The target is an HTH cro/C1-type domain-containing protein from Paraliobacillus, and the sequence used here may be just one domain of it.

Target sequence: MILNQLPANIKYYRNRNNWTQQQLANELNISRSVIAKWENGDVTPDLHAVVKLSILFNQPIDYLIGIGSKTAHQLSEFQQLYQAKAEEPDVYNNELAEILDYLTKHPMLKEQIQEMQHIPIKKQKAIHRMLKSIIAESKRL

Its site is a long, mostly helical surface. Hydrophobic residues such as Leu75, Phe78, Tyr82, Leu96 and Leu100 form the middle, with Ile2 and Leu3 toward one end and Ile121, Lys125, Arg129 and Lys132 toward the other. The binder is a 72-residue minibinder that lays two helices against this surface.

Starting binder: SRREEIEAQMDELSARFKQFMKEAEELKQEDGVDEEELEEFVAFQVRIFFILFLLLLQELQQAEAEEAAAAQ

Here is the predicted structure of the unmutated complex.
């Protein structure tokens, strides 16, 4: 299973930071019982939680979840380039988690975003410019 | 299989991302390009690619969990 290493890795990096389960829970603003269930494999963290763990432990997501070498390589390439383009680390954590949750709940929007990947780059850039203008105008009201 | 379909989509997204970065670099070399606007747009698109890849990874995890449950 793709996440079968995650329980062991959570425990390992927690111990590496010399944190108790309660101290890790405090850093993540969740209960200690959730941490215990994650480390026992009783509950699998959702992707939002994995992103938070990646930042807190300063470890790439692929190392935490122990995925296959091909998938790990692909994920690492995306993560490295994302971090190189990120302006602020805190925005990376909160914004990404919120966007993932939103798109999971709105599959039509996700599909539309996927379709945009296949139009010419100049048109994608024009759409981005128009979206910025719409958002800026909405904030003025 | 569902797992293989998801893995193929991940491969396609990775290839499309590499092509996008190549096209963005070519666009940067064009006359009259607003470099600040282009860099902002590229940062936005890199984020989109990463988000889409993470969503596929989540689908892969679900497919693998379903396979494991069915094998029990």
């Amino acid at each position: 299973m793709i996440l079968n290493q995650l329980p062991a890795n959570i425990k390992y990096y927690r111990n590496r930071n010399n944190w108790t389960q309660q101290q890790l829970a405090n850093e993540l603003n969740i209960s200690r019982s959730v941490i215990a269930k994650w480390e026992n494999g009783d509950v699998t963290p959702d992707l939002h939680a994995v992103v938070k763990l990646s930042i807190l432990f300063n470890q790439p997501i692929d190392y935490l979840i122990g995925i296959g070498s091909k998938t790990a390589h692909q994920l690492s390439e995306f993560q490295q380039l994302y971090q190189a383009k990120a302006e602020e680390p805190d925005v990376y954590n909160n914004e990404l988690a919120e966007i993932l949750d939103y798109l999971t709940k709105h599959p039509m929007l996700k599909e539309q975003i996927q379709e945009m990947q296949h139009i010419p780059i100049k048109k994608q850039k024009a759409i981005h410019r128009m979206l910025k203008s719409i958002i800026a105008e909405s904030k003025r009201l | 299989s569902r797992r293989e379909e998801i893995e193929a989509q991940m491969d396609e997204l990775s290839a499309r991302f590499k092509q996008f970065m190549k096209e963005a670099e070519e666009l940067k070399q064009e006359d009259g390009v607003d470099e600040e606007e282009l860099e902002e747009f590229v940062a936005f698109q890199v984020r989109i690619f990463f988000i889409l890849f993470l969503l596929l990874l989540q689908e892969l995890q679900q497919a693998e969990a379903e396979e494991a449950a069915a094998a029990q």

All structures and binding effects described here are computed predictions, not measurements. At each step, a script mutates the current lead, the best design so far, and the variant is compared with it. Mutated positions always belong to the binder, and target residues are identified as such.

## Step 1: positions 47 and 61

Arg47 to Tyr and Gln61 to Leu, both in the second helix, together score above the starting design. Arg47 rests against the target's Tyr82, while the tyrosine also reaches its Leu96 and Ile99. Leu61 trades the glutamine's contact with target Leu3 for Ile2 and Ile65. Both mutations put more nonpolar surface against hydrophobic partners, so either could explain the gain. This variant becomes the current lead.

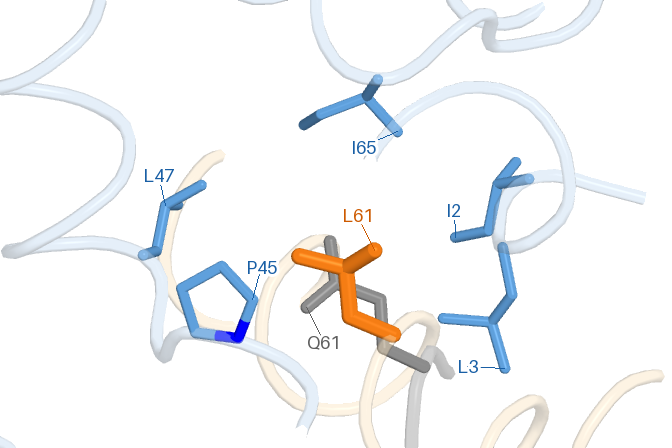
Gln61 to Leu near target Ile2, Leu3 and Ile65, with the old side chain gray, the new one orange and target residues blue. Dashes in these pictures mark polar contacts in a single prediction; the description keeps to bonds found in a majority of the models.

## Step 2: positions 37, 51 and 59

With Glu37 to Asp, Ile51 to Ala and Glu59 to Asp, predicted binding is much weaker. All three shorten side chains on the second helix. Asp37 keeps the salt bridge to target Lys125 but loses Arg129, and Asp59 no longer pairs with target Lys110. Ala51 gives up the isoleucine's packing against target Ile99. Lost reach is a likely cause, though the three effects cannot be separated.

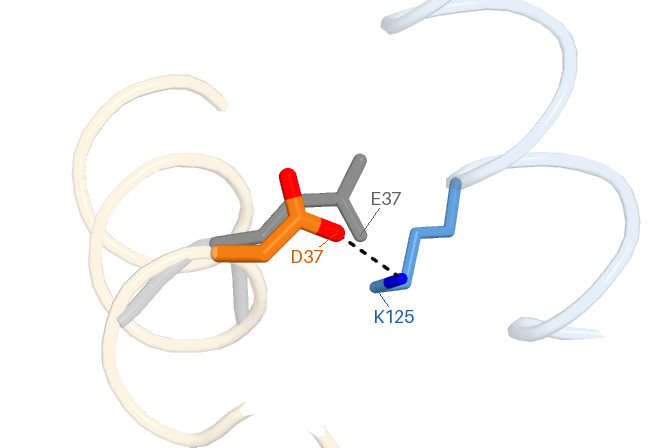
Glu37 to Asp beside target Lys125, with the old binder laid onto the new pose.

## Step 3: positions 11 and 41

Asp11 to Ser with Phe41 to Thr scores far below the current lead. In the first helix, Asp11 makes a salt bridge to target Lys70 and a hydrogen bond to Gln74, and serine holds neither. In the second, Phe41 lies against target Ile121, Gln124, Lys125 and His128, whereas the smaller threonine misses Ile121 and His128. Either loss could be costly.

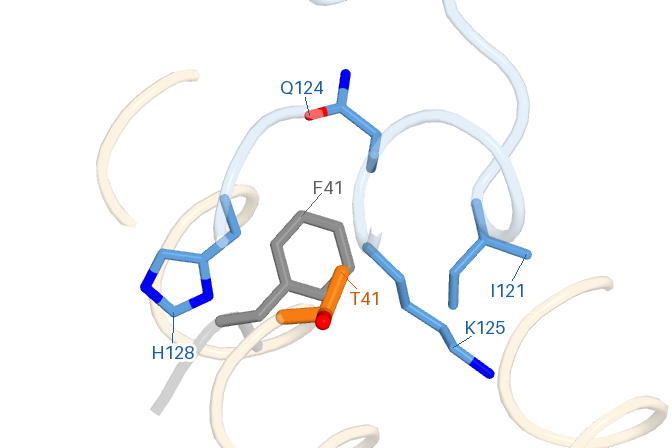
Phe41 to Thr among target Ile121, Gln124, Lys125 and His128.

## Step 4: positions 18 and 30

Lys18 to Arg and Glu30 to Tyr leave predicted binding about the same. In the first helix, Arg18 forms a salt bridge with target Glu77, which the lysine only grazes in the current lead. In the loop, Tyr30 gives up the glutamate's bridge to target Lys122. The changes may cancel, or neither pair may matter much. The lead is unchanged.

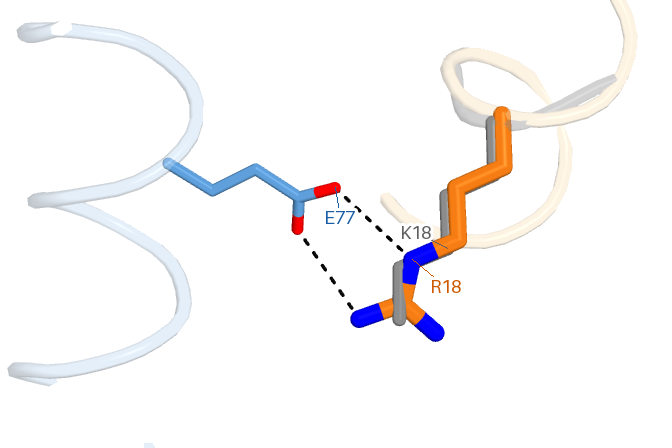
Lys18 to Arg next to target Glu77.

## Step 5: positions 24 and 57

The variant carrying Ala24 to His and Leu57 to Gln scores far below the current lead. It cannot be placed on the target with confidence, so only the old contacts offer clues. Ala24, in the first helix, sits just at the edge of target Ile121, where histidine might be crowded. Leu57, in the second, packs against target Leu47, and a polar amide would probably suit that hydrophobic setting poorly.

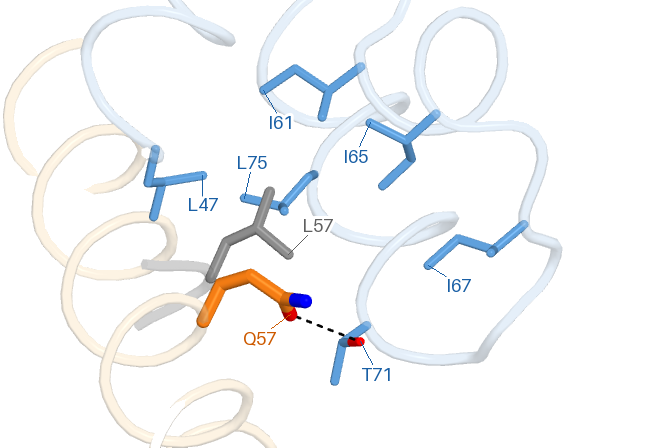
Leu57 to Gln with target Leu47, Ile61, Ile65, Ile67 and Leu75.

## Step 6: positions 18 and 61

Predicted binding is weaker after Lys18 to His and Leu61 to Ala. His18 gains a hydrogen bond and packing with target Glu77, but Ala61 is too short to keep the leucine's contacts with target Ile2 and Ile65. The lost hydrophobic packing is the likelier cause, and it hints that Leu61 contributes to the gain in step 1.

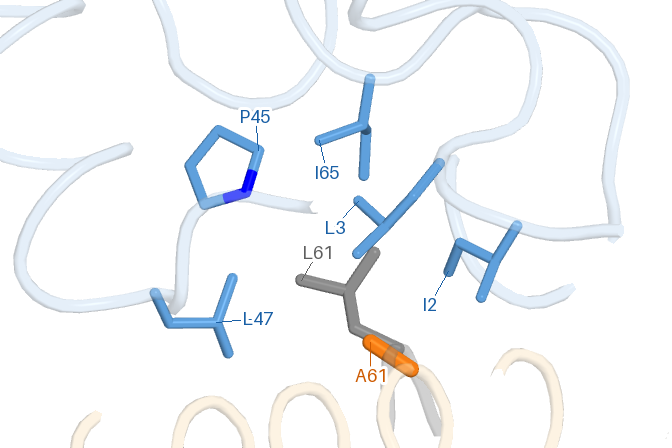
Leu61 to Ala near target Ile2, Leu3 and Ile65.

## Step 7: positions 14 and 23

Ser14 to Ala and Glu23 to Asp, both in the first helix, score below the current lead. Ser14 sits against target Gln74, while alanine makes only glancing contact with Gln74 and Phe78. Asp23 still touches target Ile121, as the glutamate does. The serine's hydroxyl may suit its polar neighbour, and aspartate is generally less favorable in a helix, but these small contact changes do not settle the cause.

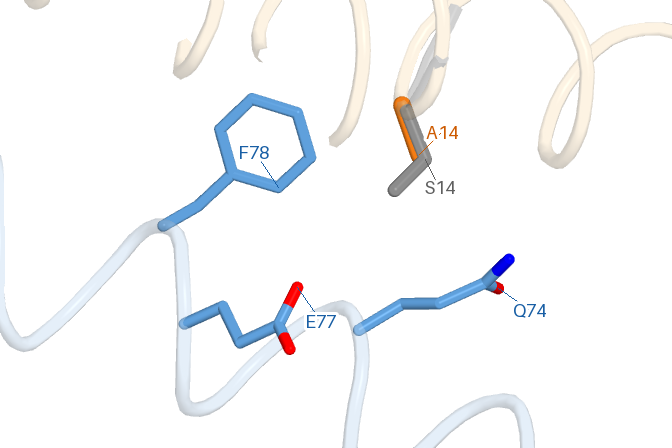
Ser14 to Ala beside target Gln74, Glu77 and Phe78.

## Step 8: positions 38 and 41

Leu38 to Asp combined with Phe41 to Gln makes predicted binding much weaker, and no reliable bound arrangement emerges. In the current lead, these neighbours on the second helix both press against target Lys125, and Phe41 also covers Ile121. A lysine has a long hydrocarbon stem as well as a charged tip, so replacing both nonpolar partners with polar ones plausibly removes useful packing.

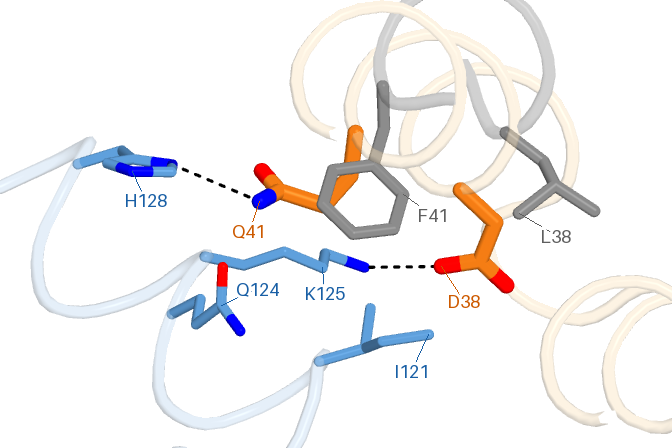
Phe41 to Gln and Leu38 to Asp with target Ile121, Gln124, Lys125 and His128.

## Step 9: positions 41 and 52

Phe41 to Leu with Leu52 to Lys scores about level with the current lead, which stays in place. Leu41 loses target Lys125 and His128 but keeps Ile121 and Gln124. Further along the helix, Lys52 retains target Gln114 and lets go of Ile113 and Gln117. Set beside the threonine and glutamine variants, this suggests that position 41 needs hydrophobic contact with target Ile121 more than an aromatic ring, although each variant has other mutations.

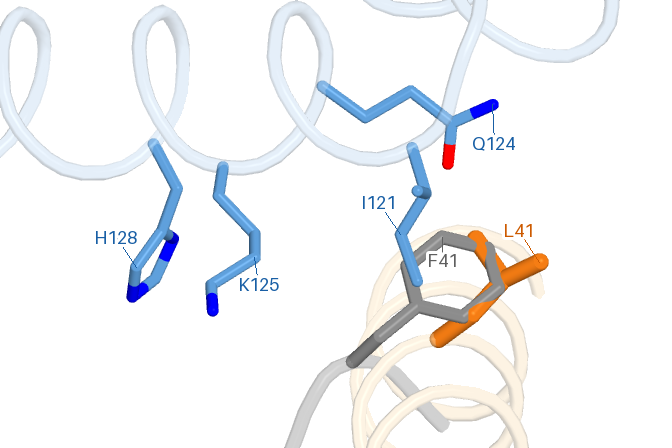
Phe41 to Leu among target Ile121, Gln124, Lys125 and His128.

## Step 10: positions 38 and 40

For Leu38 to Glu and Glu40 to Trp, predicted binding is far weaker. Glu38 replaces packing on target Lys125 with a salt bridge, and Trp40 exchanges a bridge to target Lys132 for packing on His128. The whole binder shifts, however: Asp11 leaves target Lys70 and Gln74, and Phe17 moves from target Phe78 to Leu47. The new local contacts apparently cannot make up for the original arrangement.

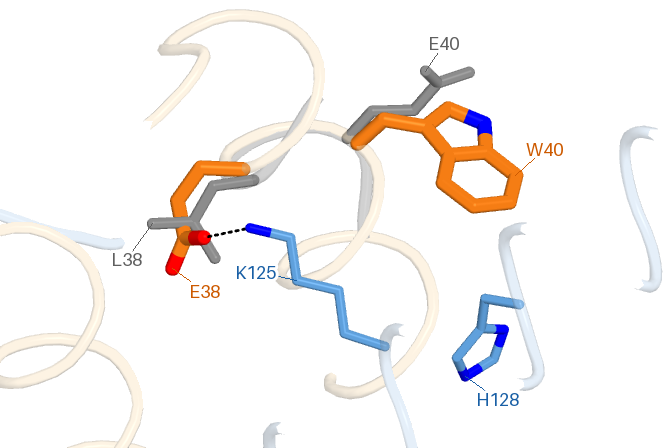
Glu40 to Trp and Leu38 to Glu near target Lys125 and His128, with the old binder laid onto the new pose.

## Step 11: positions 48 and 49

Ile48 to Tyr and Phe49 to Tyr, midway along the second helix, score below the current lead. Tyr48 keeps the contact with target Ile113, and Tyr49 keeps target Phe78 while adding Gln117. Nearby, the binder's Gln45 loses its hydrogen bond to target Gln124. Extra bulk or partly buried hydroxyls could be responsible, but the contacts give no clear explanation.

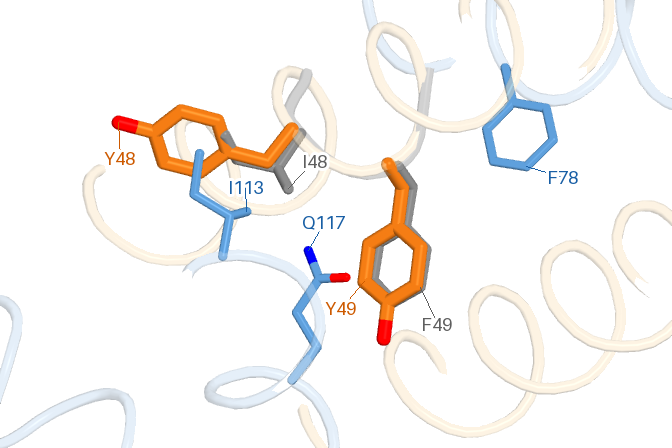
Phe49 to Tyr and Ile48 to Tyr with target Phe78, Ile113 and Gln117.

## Step 12: positions 55 and 59

Leu55 to Val together with Glu59 to Arg weakens predicted binding. Leu55 fits against target Leu100, Leu103 and Lys110, a patch the shorter valine hardly reaches. Arg59 puts a positive charge near that same lysine, replacing a salt bridge with likely repulsion. The binder also shifts, losing the same Asp11 and Phe17 contacts as in step 10. Both mutations are plausible contributors.

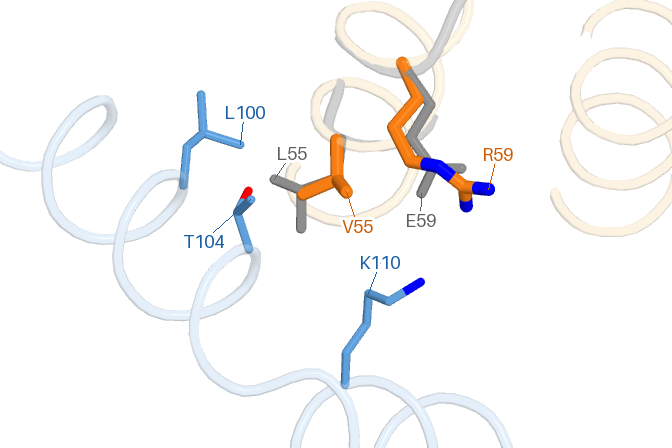
Leu55 to Val and Glu59 to Arg near target Leu100, Thr104 and Lys110, with the old binder laid onto the new pose.

## Step 13: positions 23 and 37

With Glu23 to Val and Glu37 to Gln, the design scores below the current lead. Val23 preserves the contact with target Ile121. Gln37 is about the size of glutamate and still lies against target Lys125, but without a charge it loses the salt bridges to Lys125 and Arg129. As in step 2, this points toward a preference for glutamate facing the basic patch.

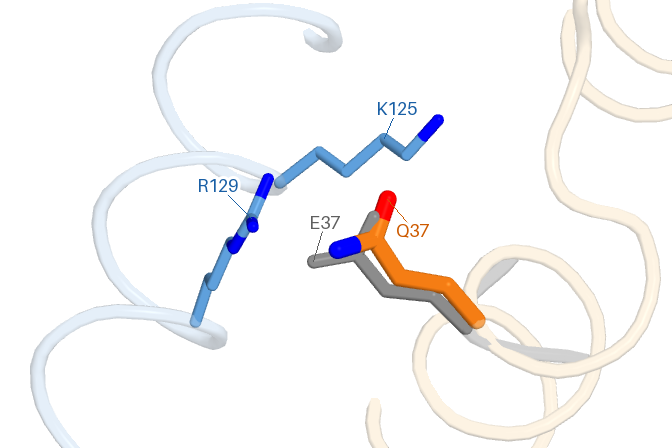
Glu37 to Gln beside target Lys125 and Arg129.

## Step 14: positions 16, 47 and 49

Arg16 to Gln, Tyr47 to Arg and Phe49 to His make predicted binding stronger. Gln16, in the first helix, lacks the arginine's hydrogen bond to target His118 in this model. Arg47, the starting residue, keeps target Tyr82 but not Leu96 or Ile99. His49 stays against target Phe78 with a smaller, more polar ring. Elsewhere, the binder's Leu13 gains target Phe78 and its Phe50 regains target Tyr82.

The contacts do not readily explain the improvement, and no single mutation can take the credit. Tyrosine at 47 is evidently not essential. All three mutations pass into the current lead, alongside Leu61.

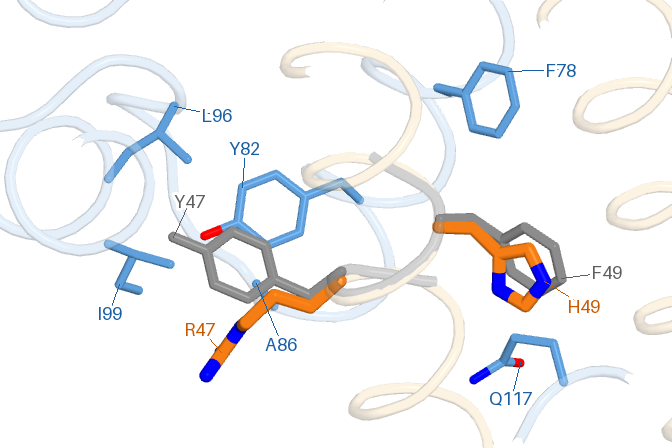
Tyr47 to Arg and Phe49 to His with target Phe78, Tyr82, Leu96, Ile99 and Gln117.

## Step 15: positions 17 and 58

Phe17 to Arg with Gln58 to Leu scores above the current lead. In the first helix, Arg17 preserves the ring's packing on target Phe78 and Leu81 and adds a salt bridge to Glu77. In the second, Leu58 gives up hydrogen bonds to target Thr104 and the backbone of Leu47, and only brushes Leu47. Beside it, the binder's Leu57 moves from target Leu47 to Ile65.

Arginine's ability to pack and pair charges at once is an appealing explanation, but it is not tested alone. Both mutations are carried forward.

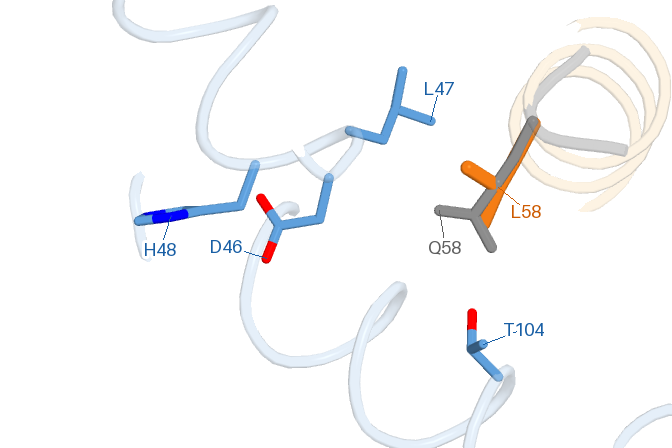
Gln58 to Leu near target Asp46, Leu47, His48 and Thr104.

## Step 16: positions 50 and 54

Predicted binding becomes much weaker with Phe50 to Ile and Leu54 to Phe, both central in the second helix. Phe50 spans target Phe78, Gln79, Tyr82, Val91 and Tyr92, of which isoleucine keeps only Phe78 and Tyr82. Phe54 retains target Leu96 and Leu100 and extends to Ile61, Asp62 and Leu75. Its wider reach may reflect crowding, and it does not rescue the variant.

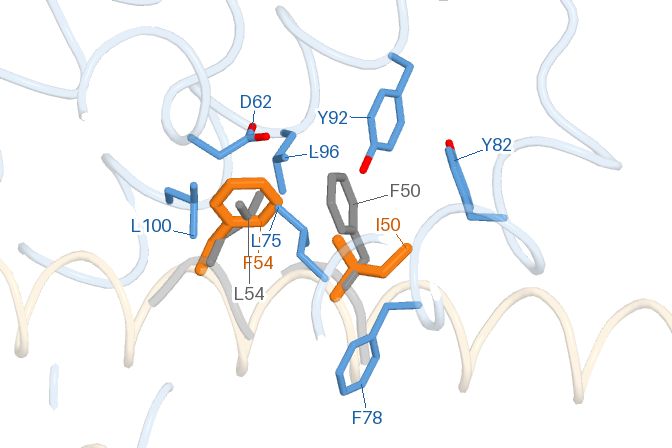
Phe50 to Ile and Leu54 to Phe among target Asp62, Leu75, Phe78, Tyr82, Tyr92, Leu96 and Leu100.

## Step 17: positions 16 and 50

Gln16 to Asn and Phe50 to Ile score far below the current lead. By now Gln16 is modelled packing on and hydrogen bonding to target His118, which the shorter asparagine scarcely reaches. Ile50 touches target Phe78, Gln79, Tyr82 and Leu96 but again misses Val91 and Tyr92. Two large drops sharing this mutation suggest that the aromatic-rich pocket wants the broad, flat ring of phenylalanine.

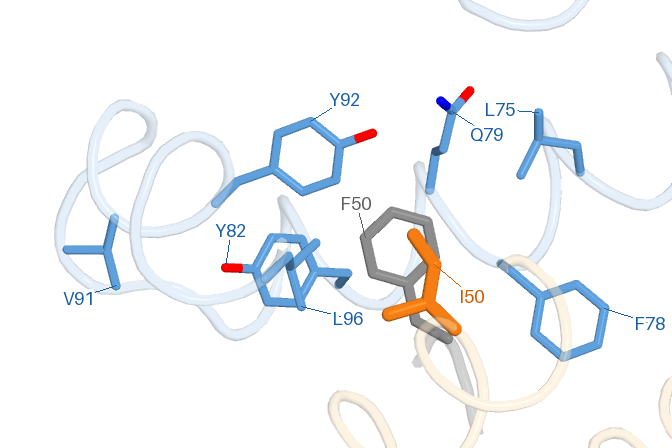
Phe50 to Ile among target Phe78, Gln79, Tyr82, Val91, Tyr92 and Leu96.

## Step 18: positions 20, 27 and 44

Phe20 to Tyr, Leu27 to Thr and Phe44 to Arg give weaker predicted binding. In the first helix, Tyr20 still rests on target Ile121, but Thr27 largely withdraws from Ile121 and Lys122. In the second, Arg44 loses the ring's contact with target His128, and the binder's Glu40 parts from target Lys132. Thinner packing and added positive charge near a basic surface may both contribute.

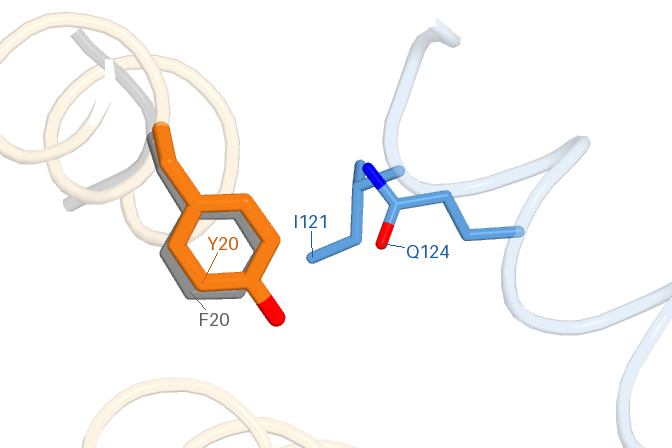
Phe20 to Tyr beside target Ile121 and Gln124.

## The resulting design

The best design is the one from step 15. It scores far above the start, and its interface is predicted with confidence. It carries Arg16 to Gln, Phe17 to Arg, Phe49 to His, Gln58 to Leu and Gln61 to Leu. Position 47 is arginine again, now modelled with a salt bridge to target Glu95, and His49 hydrogen bonds to target Gln117.

Final binder: SRREEIEAQMDELSAQRKQFMKEAEELKQEDGVDEEELEEFVAFQVRIHFILFLLLLLELLQAEAEEAAAAQ

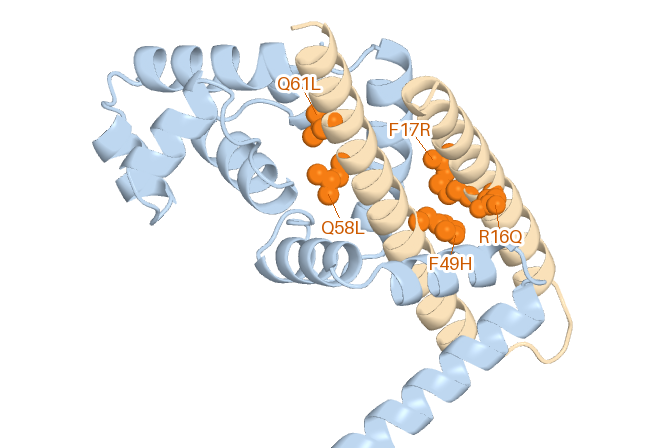
The whole final complex, with the target pale blue, the binder pale orange and side chains that differ from the start as orange spheres.

## What this target wants

Because every step combines mutations, preferences at single positions are inferences. The predictions favor a hydrophobic face on the binder's second helix, centred on Phe50 in the pocket formed by target Phe78, Tyr82, Val91 and Tyr92. Binder Ile51, Leu54 and Leu55 cover the target's Leu96, Ile99 and Leu100 patch, and leucines at 57 and 61 meet target Ile65. Binder position 41 appears to need a sizeable hydrophobe against target Ile121, either phenylalanine or leucine, with Leu27, Leu38 and Phe44 packing nearby.

Around this core, they favor complementary charges with enough reach: binder Asp11 for target Lys70, Glu37 for target Lys125 and Arg129, and Glu59 for target Lys110. Beside target Phe78, polar residues that can also pack, such as binder Arg17 and His49, fit well. Binder positions 18, 30, 47 and 52 appear more tolerant.

The changes to avoid, on these predictions, are isoleucine at binder position 50, smaller side chains at 51, 55 or 61, polar residues at 38, 41 or 57, and shortened, neutralized or reversed charges facing the target's basic residues. Several variants add a salt bridge or an aromatic contact and still score lower, so a new contact is most promising when it preserves the existing packing and the binder's placement.